# Fitting an antibody to the helices of a PIN domain

A phenylalanine stood out from one helix of the target, a PIN domain-containing protein from Cyanophyceae, and side chains from two loops of the starting antibody Fv gathered around its ring. Every structure and outcome described here was computed, and none was confirmed by experiment.

Target sequence: MNQVIILDTGPLGLVTNPKLSPESIECARWLQNHINSGSRVIIPEIADYEVRRELLRANKIKGIARLDDLAKFLEYLPITTTAMQKAA

Starting design: VH: QITLKESGPTLVKPTQTLTLTCTFSGFSLSTFGVSVSWIRQPPGKALEWLASIDWRDDKYNNPSLKSRLTVTKDTSKNQVVLTMTNMDPVDTATYYCARTLHIVEGIYNTDVWGQGTLVTVSS VL: DIQMTQSPSSLSTSVGDRVTITCRASQGDKEGFAWYQQKPGKAPKLLIYAASVLQSGVASRFSGSGSGTDFTFTISSLQPEDVATYFCQQYYSSVWTFGQGTKLEIK

Here is the predicted structure of the unmutated complex.
């Protein structure tokens, strides 16, 4: 209810993996339980980028679709213009 | 506590349109990964899935029912409505609504069911 | 279209016995496969999803296995409260298909 969950690359990769290992299923159950209980779940843009790159490299179309849903329907933390300018 | 309840007419004449409402509490259909599904069971027979609607407003109908089905939602009222046209005596069944969680692509968990409502189609 | 063949259609056995129910699906993946319990006059209750994942709050004597076309549901030691009809269910290509059920009784 009052928790803030930040999905970094590890958990985000598990819940978007179209290969449904026991670990991925357990992580996805954990995530859905937090969503249902009203926790704030935040997707960092950097984690999205890292996971998306791996899914595209492996041609995981279903994983990309899942990542798109997460990014669209959960809270999303974009990279600020200042942070992007410093990285460039 | 999560609950779902089916409401609507219990007796329908052949050719009429059935409209059923699922009213639920304890969850929202705007919540990521959540959907509501309609399933029926004729007396003494197997369950038959009818339709689902999810948090994205994506709709799914059983193709064997040839577009007789329309499913819509009103998230502000916590309601999902099923409309089924051209009712026939073979459509006599107990109609359930249920919550389905989309755990991950390909894995679905239909964890909470309404009590069901018997709809009889008879002259 | 997915055809589901569930066997046996009925089973009578004793408290403490191991119960095995099978489903054969013409198509599908284990990820979309589930098992339900239904008592007379009640809605179905989810026991197992993804072929083998036990639903929260479900007793550990219930288990499921299988992949491809053949799936098995097991009660390791039958209890009096397990008298019910059991259904398998497949989700595949956005379509749900249910087995015809197995009526389980205690003799």
């Amino acid at each position: 209810m009052n928790q803030v969950i930040i999905l970094d690359t590890g958990p985000l990769g598990l819940v978007t993996n179209p290969k449904l290992s026991p670990e991925s299923i357990e992580c996805a159950r954990w995530l859905q339980n937090h969503i249902n209980s009203g926790s704030r779940v935040i997707i960092p843009e950097i984690a999205d980028y890292e996971v998306r790159r791996e899914l595209l490299r492996a041609n995981k179309i279903k994983g990309i679709a899942r990542l798109d849903d997460l990014a669209k329907f959960l809270e999303y933390l974009p990279i600020t213009t200042t942070a992007m300018q410093k990285a460039a | 506590q999560i609950t779902l309840k089916e409401s609507g007419p219990t007796l329908v004449k052949p050719t009429q349109t059935l409209t059923l409402t699922c009213t639920f509490s304890g969850f929202s259909l705007s919540t990521f990964g959540v959907s509501v599904s309609w399933i029926r069971q004729p007396p003494g027979k197997a369950l038959e899935w009818l339709a689902s609607i999810d948090w994205r407003d994506d709709k799914y109908n059983n193709p064997s029912l040839k577009s007789r089905l329309t499913v819509t939602k009103d998230t502000s009222k916590n309601q999902v409505v099923l409309t089924m046209t051209n009712m026939d005596p073979v459509d006599t069944a107990t109609y359930y609504c249920a919550r389905t969680l989309h755990i991950v692509e390909g894995i679905y968990n239909t964890d909470v069911w309404g009590q069901g409502t018997l709809v009889t189609v008879s002259s | 279209d997915i055809q589901m063949t569930q066997s046996p259609s009925s089973l009578s056995t004793s408290v403490g016995d191991r119960v095995t129910i099978t489903c054969r699906a013409s198509q599908g993946d284990k990820e979309g496969f589930a098992w339900y319990q239904q008592k007379p006059g009640k809605a179905p209750k989810l026991l197992i999803y993804a072929a083998s994942v036990l639903q929260s709050g479900v007793a550990s004597r219930f288990s499921g296995s299988g992949s491809g076309t053949d799936f098995t549901f097991t009660i390791s030691s039958l209890q009096p409260e397990d008298v019910a009809t059991y259904f398998c269910q497949q989700y595949y290509s956005s379509v749900w298909t249910f087995g015809q059920g197995t009526k389980l009784e205690i003799k």

Numbering runs sequentially along each chain rather than following an antibody scheme. The ring belonged to target Phe73, which formed a hydrophobic patch with Ile35, Leu70 and Leu74, bordered by Arg66 and Asp69. CDR-H1 and CDR-H2 covered this region, while CDR-H3 reached across target Ala28, Arg29 and Gln32 toward Leu20 and Ile25.

## The central helices and their hydrophobic patch

Round 1 made the substitution heavy-chain Ile103→Leu. The isoleucine had rested on target Ala28, Arg29 and Gln32, with a backbone hydrogen bond to Arg66. Predicted affinity rose, and the variant became the incumbent, the design on which further substitutions were made. Leucine kept only the Gln32 contact and the hydrogen bond, but heavy-chain Thr31, Leu101 and His102 gained contacts with target Ile35, Gln32 and Arg66, respectively. Moving the side-chain branch probably let these neighbours settle closer.

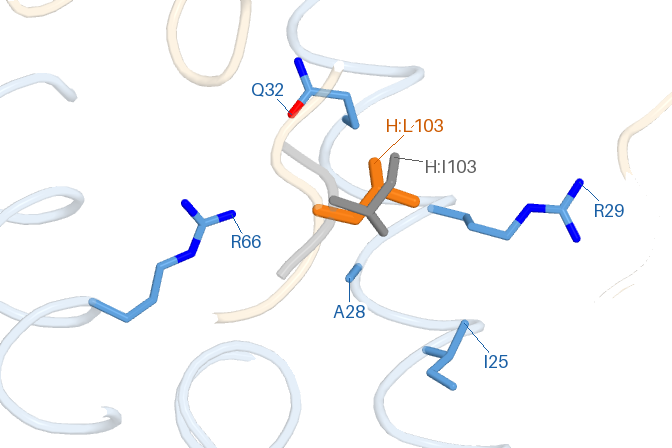
Heavy-chain Ile103→Leu near target Ala28, Arg29, Gln32 and Arg66, with the old side chain gray, the new one orange and target residues blue. The close-ups each come from a single predicted structure, whose polar contacts are dashed; the text counts only contacts that most of the models share.

Round 2 tried heavy-chain Phe32→Tyr. This CDR-H1 phenylalanine lay against target Ile35, Arg66, Asp69, Leu70, Phe73 and Leu74 and made a backbone hydrogen bond to target Gln32. The variant scored below the incumbent. Tyrosine lost that bond and the contacts with Arg66 and Leu74, suggesting that the largely nonpolar patch accommodated the added hydroxyl poorly.

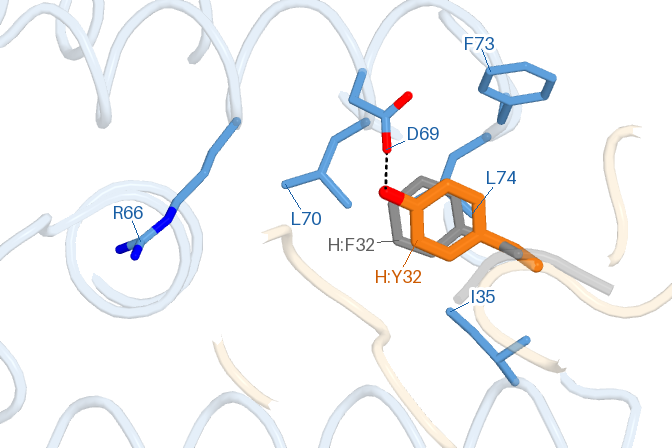
Heavy-chain Phe32→Tyr among target Ile35, Leu70, Phe73 and Leu74.

In round 3, heavy-chain Phe32→Glu/Leu101→Ser replaced the same ring and a CDR-H3 leucine that touched target Gln32. Predicted affinity fell steeply. The binder could not be placed reliably, so its new contacts were unknown. Burying a carboxylate among hydrophobic side chains was a plausible cost, although the serine may have contributed.

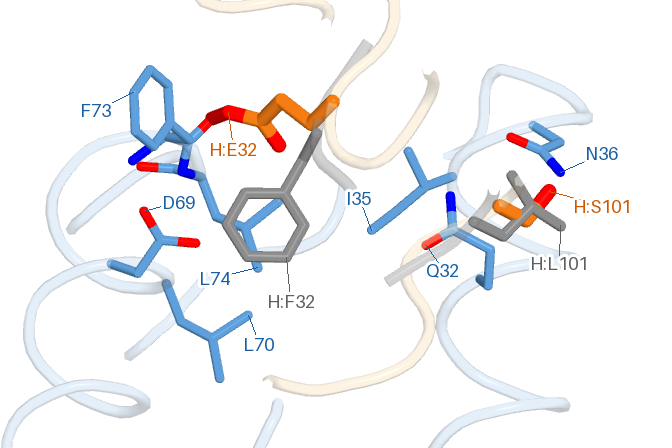
Heavy-chain Phe32→Glu/Leu101→Ser with target Gln32, Ile35, Leu70 and Phe73.

Round 4 combined heavy-chain Phe32→Ile/light-chain Leu54→Gln, changing the ring in the patch and a CDR-L2 residue with no stable target contact. The pair was far inferior by the score. Isoleucine still met target Asp69, Leu70, Phe73 and Leu74 but lost Ile35, Arg66 and the bond to Gln32, while the new glutamine only grazed target Arg29. Hydrophobicity without the ring's breadth seemed insufficient, though neither substitution was tested alone.

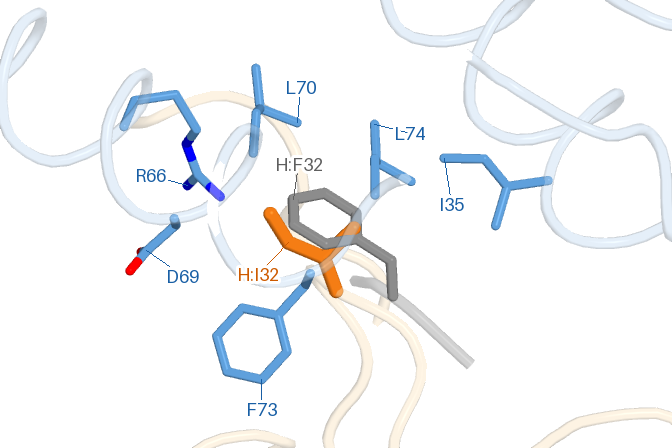
Heavy-chain Phe32→Ile beside target Ile35, Leu70, Phe73 and Leu74.

## The two flanks of the site

Round 5 introduced heavy-chain Ile107→Thr/light-chain Ala50→Ser. The CDR-H3 isoleucine leaned on target Leu20, and the CDR-L2 alanine brushed target Ile25. This variant scored far below the incumbent. Threonine met Ile25 instead of Leu20, serine made no lasting contact, and heavy-chain Phe32 and His102 lost interactions with target Arg66. Two hydroxyls facing a nonpolar surface may have shifted the whole binder.

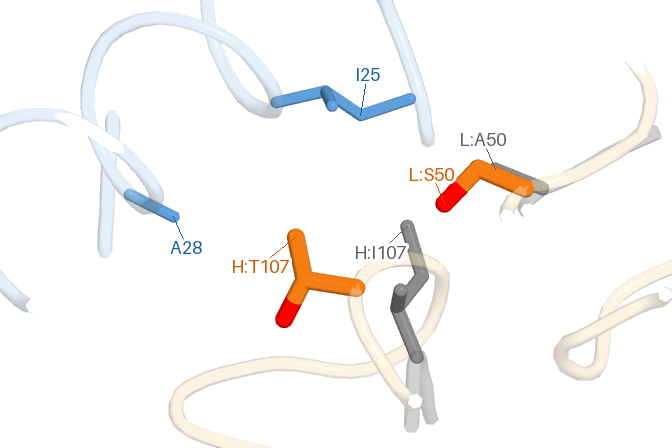
Heavy-chain Ile107→Thr/light-chain Ala50→Ser near target Ile25 and Ala28, with the old binder laid onto the new pose.

On the opposite flank, round 6 tested heavy-chain Trp55→Phe, where the CDR-H2 indole rested against target Phe73. The substitution was predicted to be harmful. The smaller ring still reached Phe73, but heavy-chain Thr31 lost its contact with target Ile35. Tryptophan's larger surface may have helped to seat the neighbouring loop in this design.

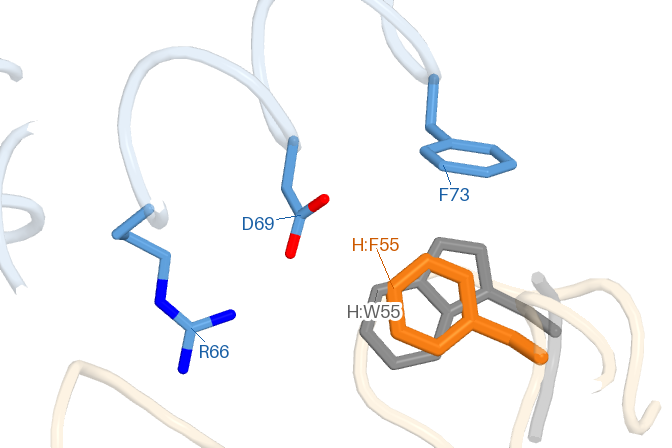
Heavy-chain Trp55→Phe beside target Arg66, Asp69 and Phe73.

## The heavy-chain loops around target Gln32 and Ile35

Round 7 made heavy-chain His102→Gln/Leu103→Ile. Both old residues formed backbone hydrogen bonds to target Arg66, and the leucine also touched target Gln32. Predicted affinity was essentially unchanged, and the incumbent stayed. The new glutamine only skimmed Gln32 and Arg66, while isoleucine kept its hydrogen bond and met target Ala28 and Arg29. Given round 1, the glutamine may have offset the return to isoleucine, but the contacts did not show how.

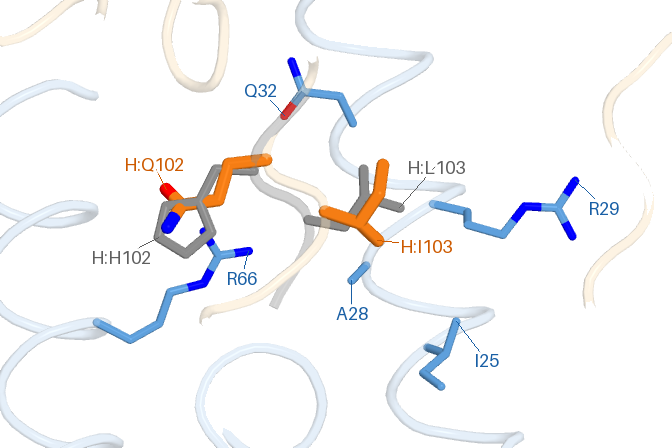
Heavy-chain His102→Gln/Leu103→Ile with target Ala28, Arg29, Gln32 and Arg66.

Heavy-chain Gly33→Tyr/Leu103→Asp followed in round 8. The CDR-H1 glycine lay just within reach of target Gln32, and the leucine engaged target Gln32 and Arg66. The result was greatly inferior by the score, and no dependable binding pose emerged. Tyrosine may have crowded a position that had held no side chain, or aspartate may have been too costly to strip of water.

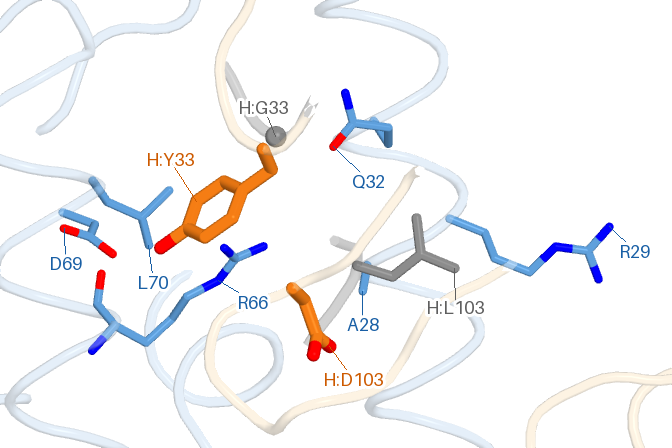
Heavy-chain Gly33→Tyr/Leu103→Asp near target Gln32, Arg66 and Leu70, with the variant laid onto the earlier design's pose.

Round 9 brought heavy-chain Thr31→Val/Trp55→Asp, at positions that touched target Ile35 and Phe73, respectively. Predicted affinity fell sharply, and the binder's placement became uncertain. Valine resembles threonine in shape, so the likelier cause was the aspartate, which removed an aromatic partner for Phe73 and could have repelled target Asp69. The pairing left that unproven.

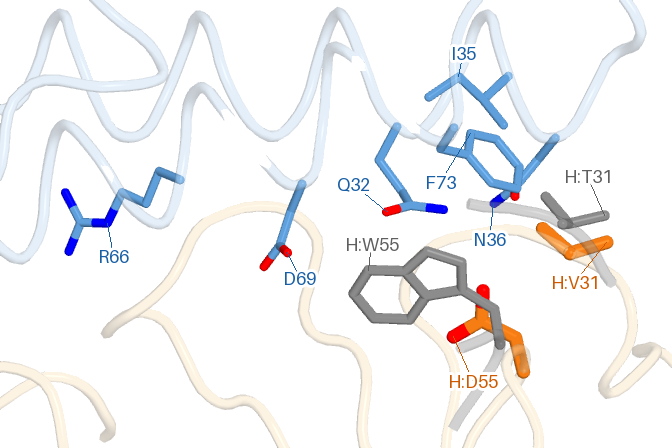
Heavy-chain Thr31→Val/Trp55→Asp with target Ile35, Asp69 and Phe73.

## The light-chain edge and its heavy-chain partners

Round 10 joined heavy-chain Trp55→Phe/light-chain Val53→Phe. The tryptophan lay on target Phe73, and the CDR-L2 valine on target Ile25. The variant scored above the incumbent, and both substitutions were carried forward. Heavy-chain Phe55 kept the Phe73 contact, while light-chain Phe53 spread across target Pro22, Ile25 and Glu26, although light-chain Glu31 left target Leu20. Because the heavy-chain change alone had scored lower in round 6, the gain probably came from the light-chain ring covering more of the helix.

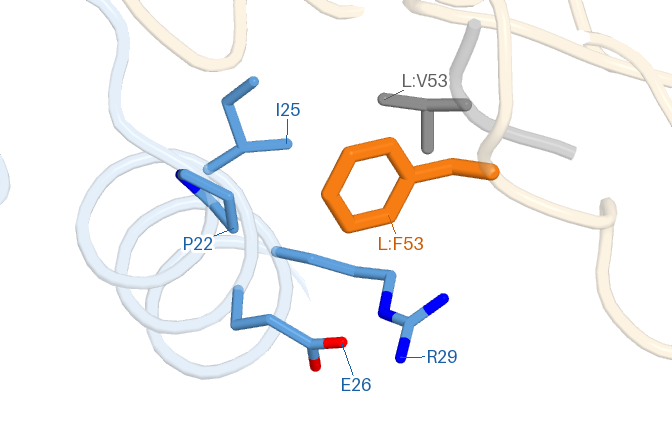
Light-chain Val53→Phe beside target Pro22, Ile25, Glu26 and Arg29.

Round 11 restored two starting residues through heavy-chain Phe55→Trp/Leu103→Ile. The phenylalanine had contacted target Phe73, and the leucine target Gln32 and Arg66. This combination was inferior by the score. Tryptophan retained Phe73, while isoleucine kept the bond to Arg66 but exchanged Gln32 for target Ala28. Read alongside rounds 1 and 6, the loss pointed to the isoleucine.

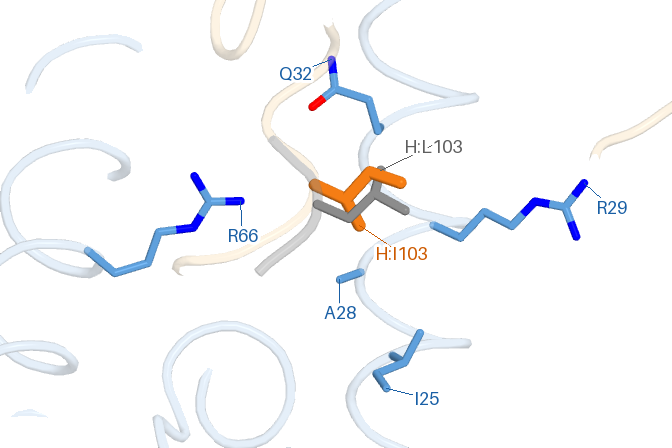
Heavy-chain Leu103→Ile near target Ala28, Arg29, Gln32 and Arg66.

## CDR-H3 from target Leu20 to Lys62

In round 12, heavy-chain Leu101→Tyr/Ile107→Met altered residues resting on target Gln32 and Leu20, respectively. The pair was predicted to be very harmful. Tyrosine held Gln32, but methionine settled on target Ile25 in place of Leu20. Heavy-chain Phe32 also lost target Arg66, and light-chain Phe53 lost target Glu26, suggesting that the reshaped loop disturbed both sides of the interface.

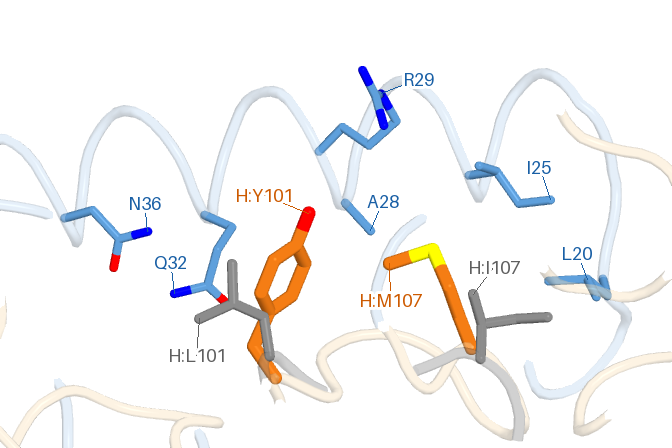
Heavy-chain Leu101→Tyr/Ile107→Met with target Leu20, Ile25 and Gln32.

Round 13 tested heavy-chain Phe55→His/Glu105→Asp. The ring sat against target Phe73, and the glutamate alongside target Lys62. Predicted affinity fell a long way. Histidine still touched Phe73, but aspartate left Lys62 and made a backbone hydrogen bond to target Arg66, which lost its interactions with heavy-chain Phe32 and Leu103. The shorter acid may have rearranged the loop, though the more polar ring could also have mattered.

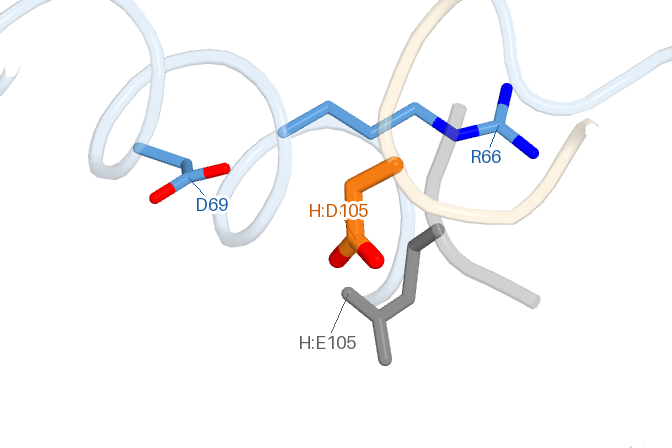
Heavy-chain Glu105→Asp near target Arg66 and Asp69, with the old binder laid onto the new pose.

Round 14 made heavy-chain His102→Tyr/Ile107→Leu. By then the histidine only brushed target Gln32 and Arg66, while the isoleucine still met target Leu20. The design scored far below the incumbent. Tyrosine found no consistent partner, leucine moved to target Ile25, and light-chain Phe53 lost target Pro22 and Glu26. As in rounds 5 and 12, the Leu20 contact vanished, hinting that it depended on isoleucine's particular shape.

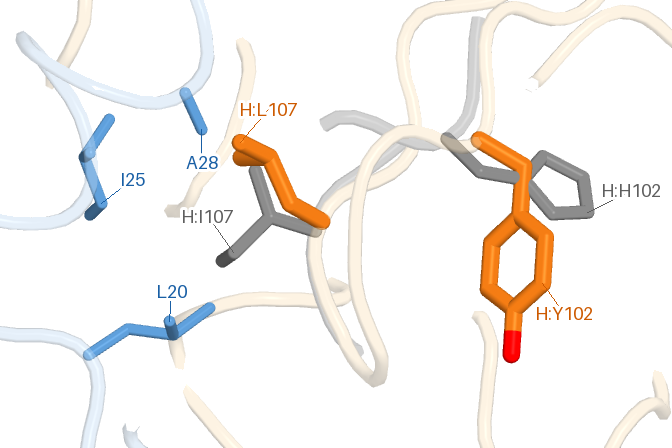
Heavy-chain His102→Tyr/Ile107→Leu beside target Leu20, Ile25 and Ala28.

## CDR-H2 and the contacts across the site

Round 15 introduced heavy-chain Arg56→Phe/Ile107→Trp. The arginine formed a salt bridge with target Asp69 and lay against target Phe73, while the isoleucine contacted target Leu20. By the score, the variant was far inferior. Its pose was too uncertain to interpret, but phenylalanine could not supply the positive charge, and tryptophan may have been too bulky.

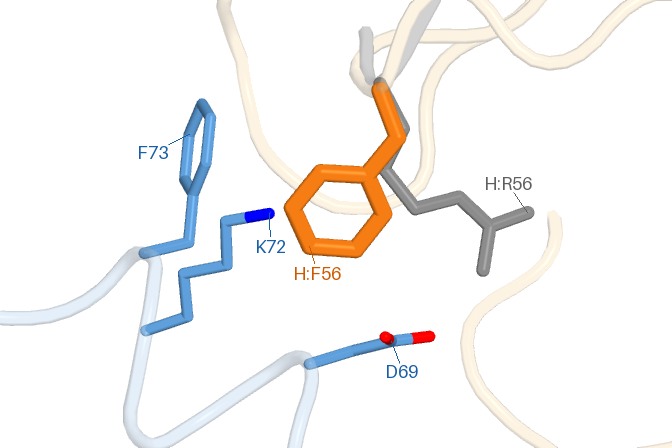
Heavy-chain Arg56→Phe with target Asp69, Lys72 and Phe73.

Round 16 paired heavy-chain Phe55→Leu/light-chain Ala50→Trp, whose old side chains touched target Phe73 and Ile25, respectively. A large fall in predicted affinity followed. Leucine kept Phe73 and tryptophan reached target Leu20 as well as Ile25, but heavy-chain Phe32 lost target Ile35. The contacts did not readily explain so large a drop; lost aromatic packing and crowding by the indole were both possible.

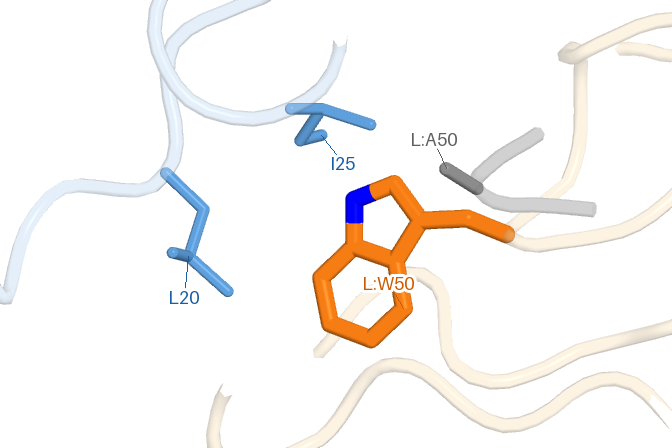
Light-chain Ala50→Trp beside target Leu20 and Ile25.

Round 17 tried heavy-chain Arg56→Lys/Leu103→Tyr. The arginine engaged target Asp69 and Phe73, and the leucine target Gln32 and Arg66. The pair was predicted to be helpful, and both substitutions were kept. Lysine preserved the salt bridge and the Phe73 contact while also nestling against Asp69. Tyrosine covered target Ala28, Arg29 and Gln32 without losing the backbone bond to Arg66, and heavy-chain Ile107 added target Ile25. Broader packing with the polar contacts intact probably explained the gain, though neither substitution could be credited alone.

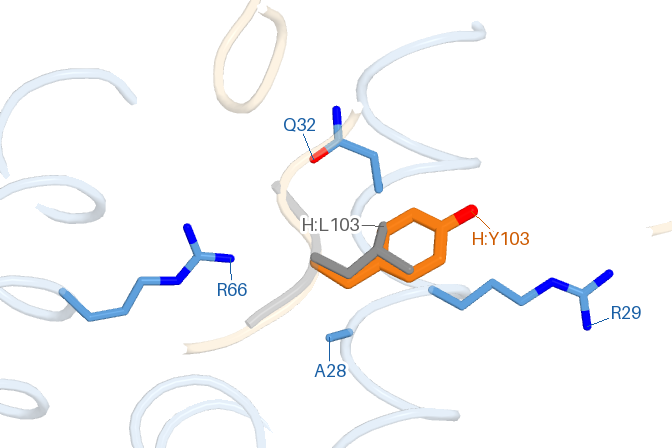
Heavy-chain Leu103→Tyr with target Ala28, Arg29, Gln32 and Arg66.

## The interface as a whole

The round 17 design was the best overall and scored far above the start. It carried heavy-chain Trp55→Phe/Arg56→Lys/Ile103→Tyr and light-chain Val53→Phe, and its interface was predicted with confidence.

Final design: VH: QITLKESGPTLVKPTQTLTLTCTFSGFSLSTFGVSVSWIRQPPGKALEWLASIDFKDDKYNNPSLKSRLTVTKDTSKNQVVLTMTNMDPVDTATYYCARTLHYVEGIYNTDVWGQGTLVTVSS VL: DIQMTQSPSSLSTSVGDRVTITCRASQGDKEGFAWYQQKPGKAPKLLIYAASFLQSGVASRFSGSGSGTDFTFTISSLQPEDVATYFCQQYYSSVWTFGQGTKLEIK

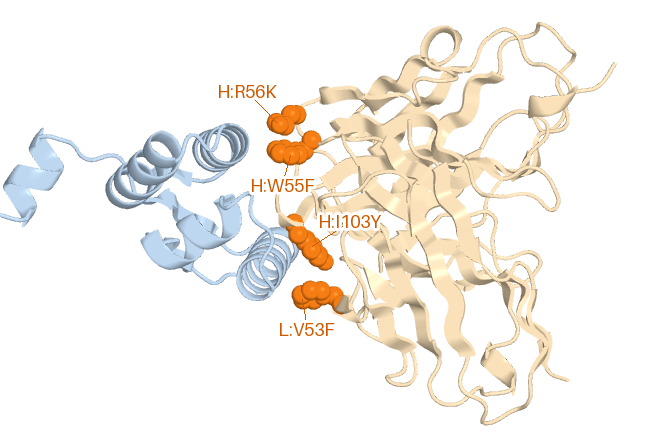
The whole final complex, with the target pale blue, the binder pale orange and the side chains that differ from the start as orange spheres.

Around target Phe73, the predictions favored phenylalanine at heavy-chain 32 to span the hydrophobic patch, tryptophan or phenylalanine at heavy-chain 55, and a positive side chain at heavy-chain 56 to pair with target Asp69. Of the two rings at heavy-chain 55, tryptophan scored higher in the only direct comparison.

Across the rest of the site, they favored leucine at heavy-chain 103, or tyrosine when accompanied by heavy-chain Lys56, with the backbone bond to target Arg66 preserved. Phenylalanine at light-chain 53 appeared to suit the surface around target Ile25. The best design also retained heavy-chain Ile107 against target Leu20 and heavy-chain Glu105, which ended in a salt bridge with target Lys62.

The predictions disfavored designs with acids at heavy-chain 32, 55 or 103, and those that replaced heavy-chain Phe32, heavy-chain Ile107 or light-chain Ala50, although most of that evidence came from paired substitutions. Overall, they favored adding aromatic surface along the target's helices where it left the central contacts in place.